A tryptophan in a loop is the landmark of this site on an ANTAR domain-containing protein from Actinoplanes. The binder is a nanobody of 116 residues, and both chains are numbered sequentially, with no antibody numbering scheme. All structures here are computed, and every verdict on binding is a prediction drawn from a modeled interface, not a measurement.

Target sequence: MREMTAEKAATEIRQAYGTWKTQGGEGWMRTVEIFRRADLSLDEAAAGVRHLLRTEPTFTAAHDPARLEQTEDDRACQIPLGRDTVGLVVWG

Starting nanobody: EVQLVESGGGLVQAGGSLRLSCAASGSISSINSMGWYRQAPGKQRVVVASINSAGVKHYSNSVKGRFTISRDNAKNTVYLQMNSLKPEDTAVYYCWLLDSDLDWYWGQGTQVTVSS

Backbone model:
Amino acid sequence: MREMTAEKAATEIRQAYGTWKTQGGEGWMRTVEIFRRADLSLDEAAAGVRHLLRTEPTFTAAHDPARLEQTEDDRACQIPLGRDTVGLVVWG
Amino acid sequence: EVQLVESGGGLVQAGGSLRLSCAASGSISSINSMGWYRQAPGKQRVVVASINSAGVKHYSNSVKGRFTISRDNAKNTVYLQMNSLKPEDTAVYYCWLLDSDLDWYWGQGTQVTVSS
């Protein structure tokens, strides 16, 4: 049985972003790239994103409005936040 | 209830500049972040720029070095200074806002047209 806290999920998301950047990522990271690099459920990722928004001043989350360019995997990886979703993240 | 109103759009020749404004009004919690999307004719709406409460700014690669986002906290207003405009920048520009309660808000958009 695993325990995934919001802080651990936030760490996983930060590490996924770092790895994505070393692999040539530029600009905003699509949230599907988090799930490709970290073993998180949508609920765990949502808790991580909420934690990051409260604790890390250089972290930004945005809704991804480009629905027609989203693959099935992109749509499945939209992270719930409030009444909508986060599809893009970036650190400054 | 928060309302976002964009202004400052218009027609400009390539190489020119425009400054967009987006004012937030209503019952506003603290603002986590604000930003801009755009939708070009026949294209999907895509992210352009963001600025958060710490003043950290991000841009899409297509506008980096040409566009500058800024905010006036006293007026709950975000700006987008658009320099060296290209015909490819022609789009409806939409303001967005994420408040500290993690609720999203959207503007109705302002048209920017860049002629060659």
């Amino acid at each position: 049985m695993r325990e995934m806290t919001a802080e651990k999920a936030a760490t996983e998301i930060r590490q996924a972003y770092g790895t994505w950047k070393t692999q040539g990522g530029e600009g905003w990271m699509r949230t599907v790239e988090i799930f490709r690099r970290a073993d998180l459920s949508l609920d765990e990722a949502a808790a991580g994103v909420r934690h990051l928004l409260r604790t890390e001043p250089t972290f930004t989350a945005a809704h991804d409005p480009a629905r027609l360019e989203q693959t099935e995997d992109d749509r499945a990886c939209q992270i719930p936040l409030g009444r909508d979703t986060v599809g893009l993240v970036v650190w400054g | 209830e928060v309302q976002l109103v964009e202004s400052g759009g218009g027609l400009v020749q390539a190489g020119g500049s425009l400054r967009l404004s987006c004012a937030a009004s209503g019952s506003i919690s603290s603002i986590n972040s604000m930003g801009w999307y755009r939708q070009a004719p026949g294209k999907q709406r895509v992210v352009v720029a963001s600025i958060n409460s710490a003043g950290v700014k991000h841009y899409s690669n297509s506008v980096k070095g040409r566009f500058t986002i800024s905010r006036d906290n006293a007026k709950n207003t975000v700006y987008l200074q658009m320099n060296s405009l290209k015909p490819e920048d022609t789009a409806v520009y939409y303001c967005w806002l994420l408040d500290s309660d993690l609720d999203w808000y959207w503007g109705q958009g302002t048209q920017v047209t860049v002629s060659s």

At the start, the nanobody's framework lies along the target's His63 to Glu69. Its second binding loop, CDR2, meets target Trp28, Pro57, Thr58 and Val90 to Gly92, while CDR3 reaches target Arg50, Leu53, Ala62 and Leu81. Every edit is made in the nanobody, on the running best.

## Trial 1: positions 32 and 58

With asparagine 32 to tryptophan and histidine 58 to tryptophan, the computed effect on binding is negative. In CDR1, Trp32 rests against target Leu53 and Arg54, where asparagine only grazed Leu53. Trp58 still covers target Trp28 and Val90 to Gly92, but lacks histidine's hydrogen bonds to the backbone of Trp91 and Gly92. Binder Leu98 and Trp104 also lose target Leu81. The added bulk may cost more than it supplies.

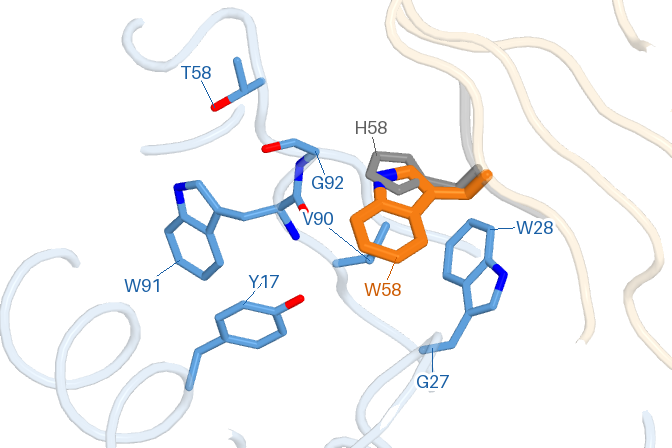
Histidine 58 to tryptophan near target Trp28 and Trp91, with the old side chain gray, the new one orange and target residues blue. Here and below, any dashes link polar atoms that lie close in one sampled model; some don't hold up in repeat predictions, and the text doesn't count them.

## Trial 2: position 98

The binder with leucine 98 to valine is expected to bind less avidly than the running best. Leu98, in CDR3, lies against target Leu81, whereas valine, one carbon shorter, makes no lasting contact. Binder Trp104 also trades target Leu81 for Ala61. This hydrophobic patch seems to need leucine's reach.

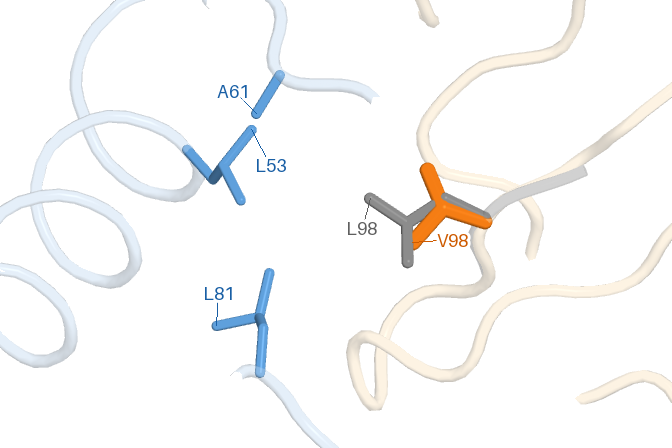
Leucine 98 to valine, with target Leu53, Ala61 and Leu81.

## Trial 3: positions 52, 58 and 104

If asparagine 52 to threonine, histidine 58 to tyrosine and tryptophan 104 to leucine are made together, binding is predicted to be poorer. The original residues all hydrogen-bond to the target's backbone: Asn52 at Pro57, His58 at Trp91 and Gly92, and Trp104 at Leu81. The variant cannot be placed reliably on the target, so contacts cannot tell us which edit matters.

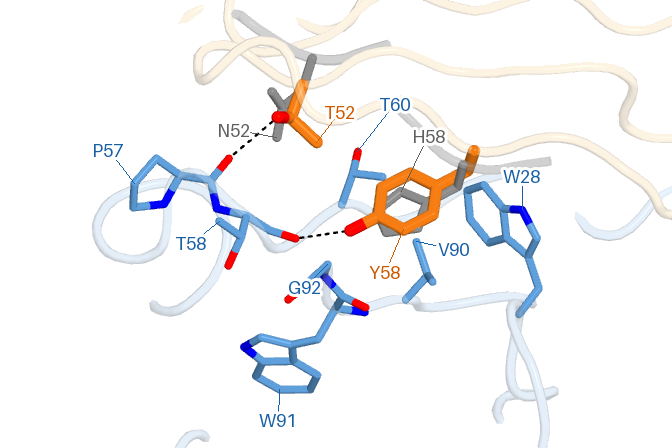
Histidine 58 to tyrosine and asparagine 52 to threonine, with target Trp28, Pro57 and Trp91.

## Trial 4: positions 32 and 59

Predicted binding after asparagine 32 to glycine and tyrosine 59 to lysine is weaker. Asn32 only brushes target Leu53, and Tyr59 only brushes target Trp28. The variant has no dependable modeled arrangement, and such slight contacts do not explain the loss.

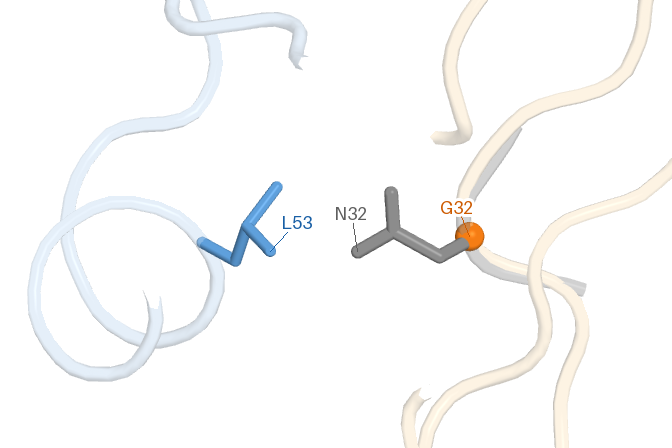
Asparagine 32 to glycine, with target Leu53.

## Trial 5: positions 56 and 104

Versus the running best, the variant with valine 56 to arginine and tryptophan 104 to tyrosine is modeled as the weaker binder. Arg56 stays on target Thr58 and adds a hydrogen bond to the Gly92 backbone. Tyr104 keeps target Ala62 and His63, bonding to the latter's backbone, but leaves Leu81 and Asp84. Losing Leu81 may contribute, although contacts gained elsewhere, with target Leu53 and Arg83, blur the explanation.

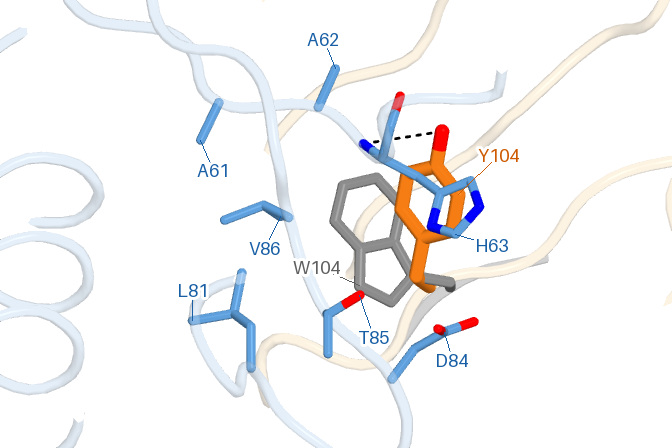
Tryptophan 104 to tyrosine, with target Ala62, His63, Leu81 and Asp84.

## Trial 6: positions 52 and 58

Given asparagine 52 to glutamate and histidine 58 to glutamine, the binder is predicted to underperform the running best. Glu52 touches target Pro57 without the old hydrogen bond, as a charged carboxylate has no hydrogen to give a backbone carbonyl. Gln58 keeps only target Gly92, leaving Trp28, Val90 and Trp91. Either loss could outweigh the new contacts that binder Asn32 and Leu98 make with target Leu53.

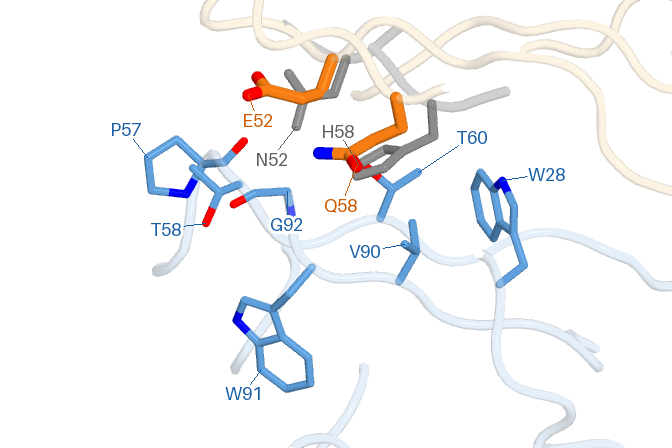
Histidine 58 to glutamine and asparagine 52 to glutamate, with target Trp28, Pro57 and Gly92.

## Trial 7: position 59

For tyrosine 59 to histidine, the computed effect on binding is about flat. Tyrosine hardly reaches target Trp28, and histidine holds no steady contact, so this CDR2 position seems peripheral. The starting design remains the running best.

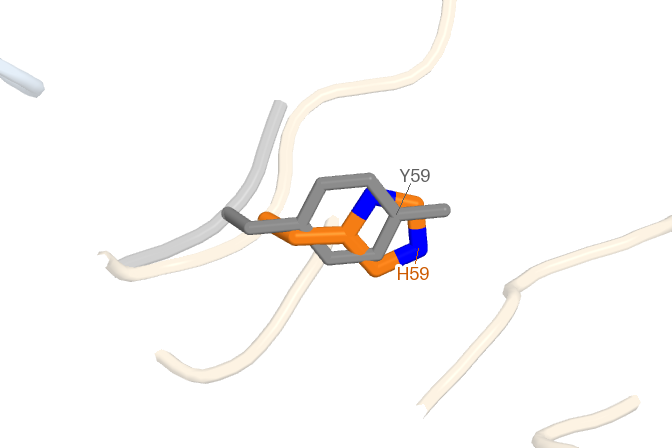
Tyrosine 59 to histidine, with no target residue close enough to be drawn.

## Trial 8: positions 54, 102 and 104

The binder with alanine 54 to leucine, leucine 102 to glutamine and tryptophan 104 to methionine is expected to bind far less avidly than the running best. Ala54 sits on target Pro57, Leu102 on target Arg50, Leu53 and Leu81, and Trp104 on target Ala62, His63, Leu81 and Asp84. The variant finds no convincing placement. A polar amide at 102 may suit the two leucines poorly, but that edit is not isolated.

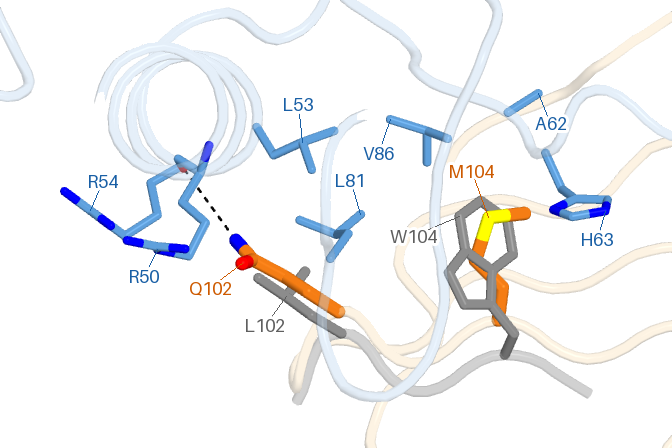
Tryptophan 104 to methionine and leucine 102 to glutamine, with target Leu53, His63 and Leu81.

## Trial 9: positions 56 and 58

If valine 56 to threonine and histidine 58 to asparagine are made, binding is predicted to be better. Threonine resembles valine in shape but carries a hydroxyl. It keeps target Thr58, reaches Gly92 and hydrogen-bonds to the Pro57 backbone. Asn58 gives up histidine's bonds to target Trp91 and Gly92 yet stays on Trp28 and Val90, so those bonds appear dispensable. The credit belongs to the pair, and both edits are carried forward.

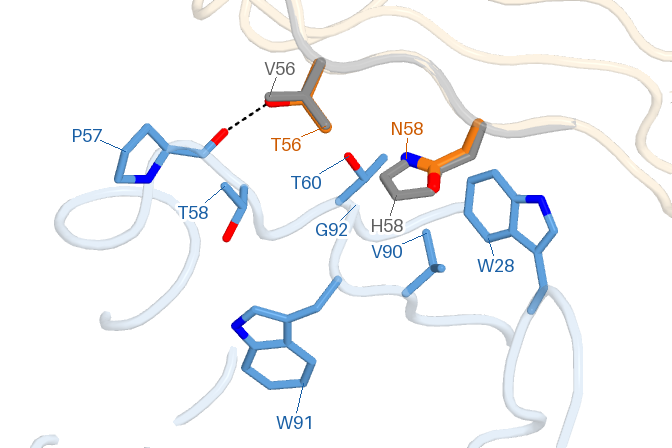
Histidine 58 to asparagine and valine 56 to threonine, with target Trp28, Pro57, Thr58 and Val90.

## Trial 10: positions 102 and 104

Predicted binding after leucine 102 to isoleucine and tryptophan 104 to leucine is much weaker. In the running best, Leu102 touches target Arg50 and Leu81, and Trp104 touches target Ala62 and Asp84. Ile102 exchanges Arg50 for Leu53, Leu104 exchanges Ala62 for His63, and binder Tyr105 gains a hydrogen bond to target Arg83. The new shapes may fit less closely, but these swaps hardly explain so large a drop.

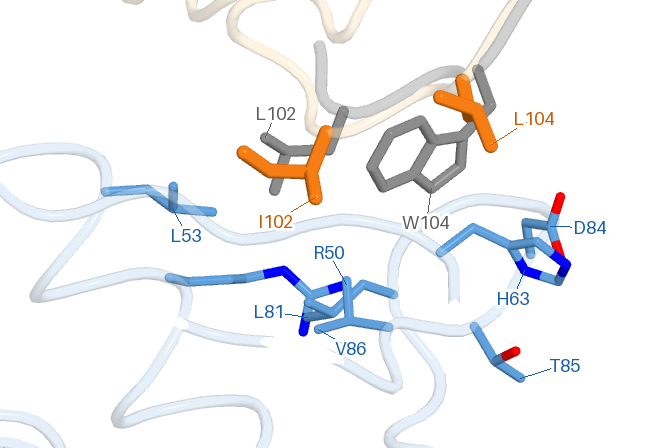
Tryptophan 104 to leucine and leucine 102 to isoleucine, with target Arg50, Leu53, His63 and Leu81.

## Trial 11: positions 52 and 56

Versus the running best, the variant with asparagine 52 to histidine and threonine 56 to glycine is predicted to be the weaker binder. Asn52 now bonds to the target backbone at both Pro57 and Phe59, whereas His52 bonds at Leu53 and merely touches Pro57. Gly56 keeps a backbone bond to target Pro57 but has no side chain to cover Thr58 and Gly92. New bonds to target Thr60 and Gly92 apparently fail to compensate, especially as binder Asn58 leaves target Trp28 and the framework loses bonds to target Ala66 and Glu69.

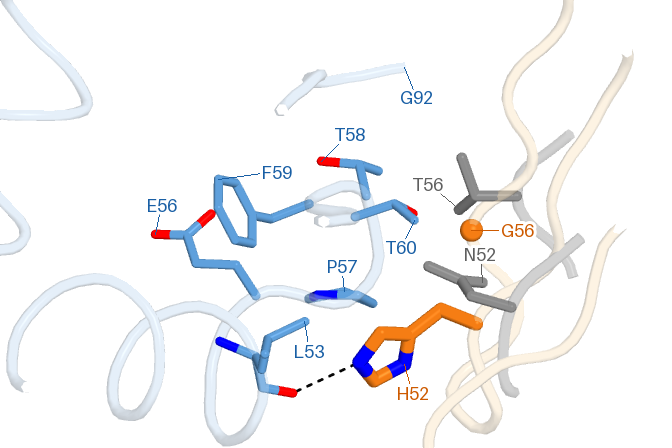
Asparagine 52 to histidine and threonine 56 to glycine, with target Leu53, Pro57, Thr58 and Phe59.

## Trial 12: position 102

Given leucine 102 to phenylalanine, the binder is predicted to outperform the running best. Phe102 keeps leucine's contacts with target Arg50 and Leu81 and adds Leu53 and Arg54 on the helix. A broad, flat ring can cover both leucine side chains and the nonpolar stems of arginines, which plausibly accounts for the gain. This lone edit is carried forward.

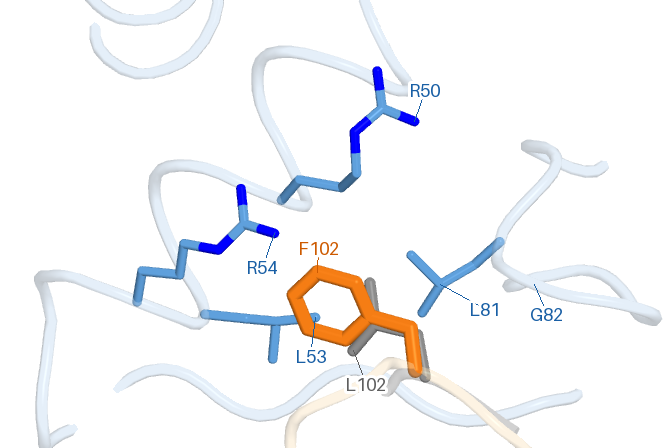
Leucine 102 to phenylalanine, with target Arg50, Leu53, Arg54 and Leu81.

## Trial 13: position 52

For asparagine 52 to glutamine, the computed effect on binding is negative. The amide is the same but sits one carbon farther out, keeping the bond to the target's Phe59 backbone and losing the one to Pro57. Binder Trp104 also loses its hold on target Leu81. Length, as well as chemistry, seems to matter at 52.

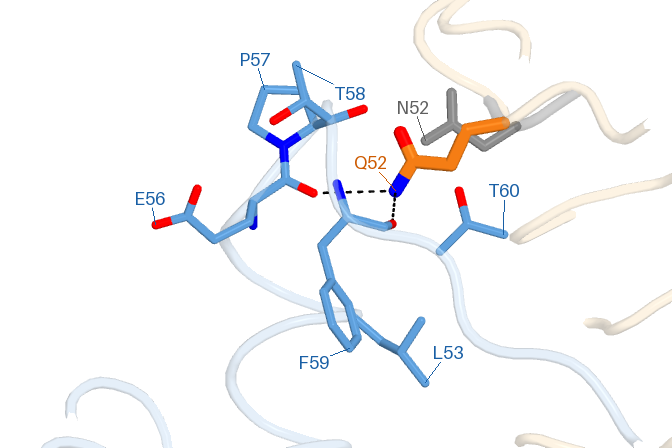
Asparagine 52 to glutamine, with target Pro57, Thr58 and Phe59.

## Trial 14: positions 33, 59 and 104

The binder with serine 33 to threonine, tyrosine 59 to leucine and tryptophan 104 to phenylalanine is expected to bind more avidly than the running best. Positions 33 and 59 have little contact before or after. Phe104 keeps target Ala62, His63 and Leu81 and reaches Val86, giving up Asp84 and hydrogen bonds to Leu81 and Arg83.

Nearby, binder Leu98 gains target Leu53, and binder Phe102 and Asp103 bond to the target backbone at Gly82 and Arg83, respectively, although binder Asn52 loses its bond to target Phe59. The smaller ring may let CDR3 settle better, but no edit is isolated. All three are carried forward.

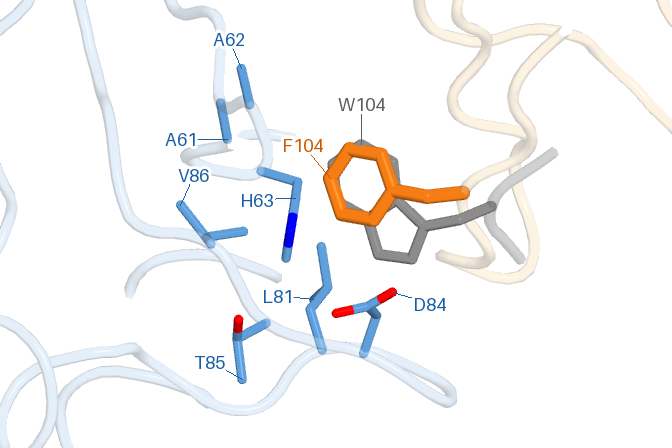
Tryptophan 104 to phenylalanine, with target Ala62, His63, Leu81 and Val86.

## Trial 15: positions 54, 56 and 105

If alanine 54 to lysine, threonine 56 to aspartate and tyrosine 105 to leucine are made, binding is predicted to be far poorer. Lys54 only skims target Pro57, where alanine sat against it. Asp56 keeps target Thr58 but loses Gly92 and the Pro57 bond, and Leu105 drops a faint contact with target Arg83. CDR3 also loses contacts with target Gly82 and Leu81. Charged side chains may be ill suited to the uncharged surface around Pro57.

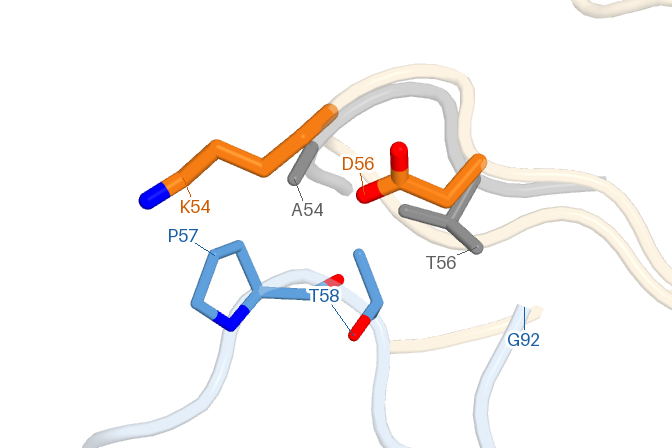
Threonine 56 to aspartate and alanine 54 to lysine, with target Pro57, Thr58 and Gly92.

## Trial 16: positions 52 and 103

Predicted binding after asparagine 52 to aspartate and aspartate 103 to asparagine is much weaker. Asp52 lacks the amide hydrogen donor and loses target Pro57, and binder Thr56 drops its hydrogen bond to the same proline. Asn103 still bonds to the backbone of target Arg83 but, being neutral, forfeits the salt bridge with it. Contacts with target Ala66 and Leu81 also thin. Both edits preserve size, so misplaced charge is a plausible cause.

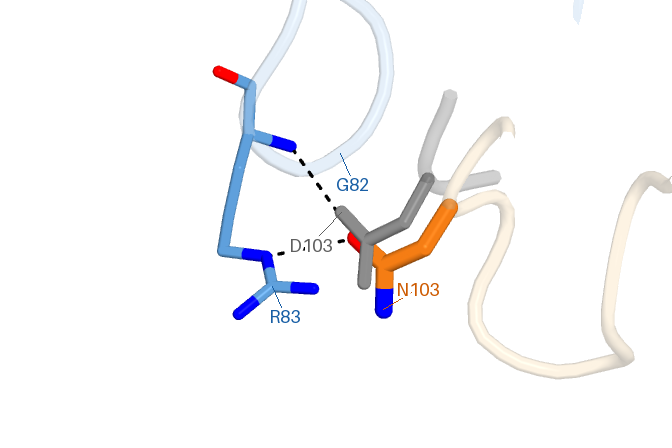
Aspartate 103 to asparagine, with target Gly82 and Arg83.

## Trial 17: position 104

Versus the running best, the phenylalanine 104 to glutamine variant is modeled as about as good a binder. Gln104 replaces the ring's contacts with a hydrogen bond to the backbone of target Thr85. Binder Tyr37 gains packing against target His63, while backbone bonds to target Ala66 and Arg83 disappear. The exchanges may roughly cancel, so a ring is evidently not essential here. The running best keeps Phe104.

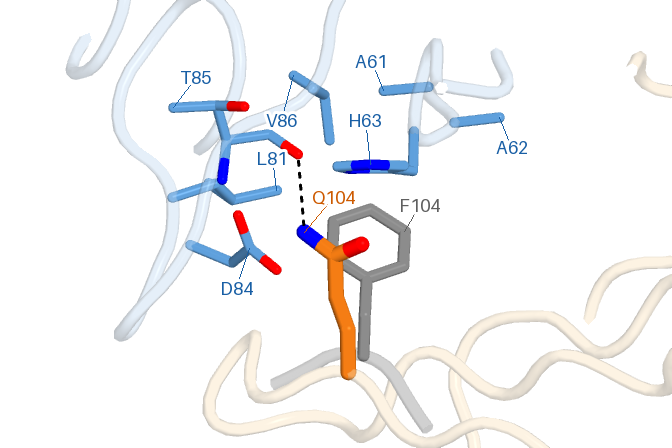
Phenylalanine 104 to glutamine, with target Ala62, His63, Leu81 and Thr85.

## Trial 18: positions 98 and 102

Given leucine 98 to valine and phenylalanine 102 to leucine, the binder is predicted to fall far short of the running best. Val98 leaves target Leu53 and Leu81 and only grazes Ala61. Leu102 keeps both leucines but loses target Arg50 and the backbone bond to Gly82, while binder Phe104 slips off target Leu81. In line with trials 2 and 12, shrinking these side chains seems to leave the patch poorly covered.

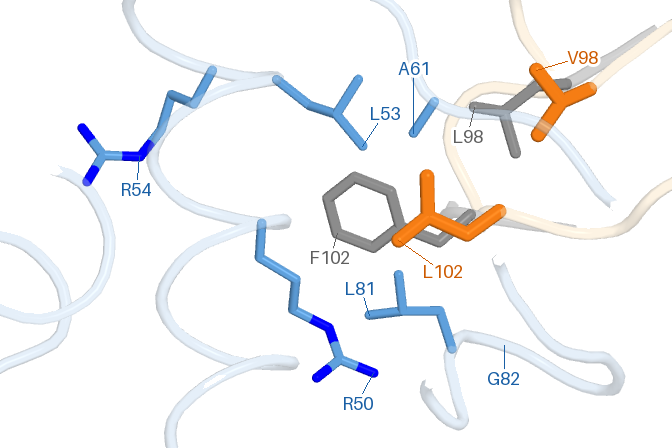
Phenylalanine 102 to leucine and leucine 98 to valine, with target Arg50, Leu53, Leu81 and Gly82.

## The resulting design

The overall best is the design from trial 14, carrying Thr33, Thr56, Asn58, Leu59, Phe102 and Phe104. It is predicted to bind far better than the start, and its interface is modeled with confidence.

Final nanobody: EVQLVESGGGLVQAGGSLRLSCAASGSISSINTMGWYRQAPGKQRVVVASINSAGTKNLSNSVKGRFTISRDNAKNTVYLQMNSLKPEDTAVYYCWLLDSDFDFYWGQGTQVTVSS

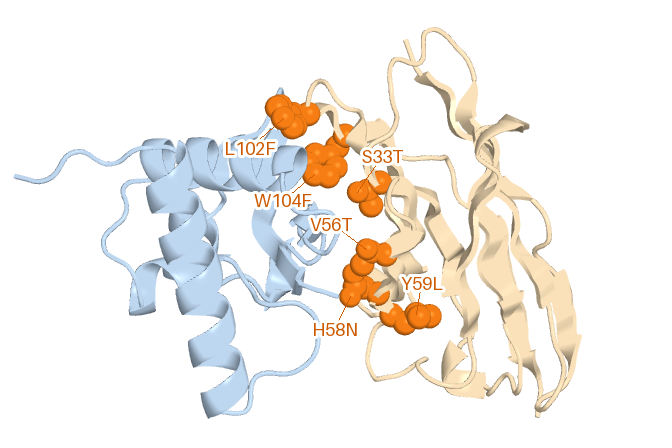
The whole final complex, with the target pale blue, the binder pale orange and the side chains that differ from the start as orange spheres.

## What this target wants from a binder

The predictions favor generous hydrophobic cover over target Leu53 and Leu81, with leucine at binder 98 and phenylalanine at 102, each supported by a single-edit trial. Beside them, they favor aspartate at 103 facing target Arg83, though it was never changed alone. Binder 104 accepts either phenylalanine's packing or glutamine's hydrogen bond.

In CDR2, they favor compact, uncharged side chains. Asn52 and Thr56 bond to the backbone of target Pro57, Ala54 rests against that proline, and Asn58 covers target Trp28 and Val90. Binder 59 appears tolerant. The framework also carries much of the modeled interface, notably through Tyr37, Gln44 and Arg45 along target His63 to Glu69 and Val47 on target Trp28, but no trial edits it.

The predictions argue against shortening 98 or 102 and against replacing Asn52. With less certainty, because those edits came in groups, they also disfavor charge at 54 or 56 and large rings at 58.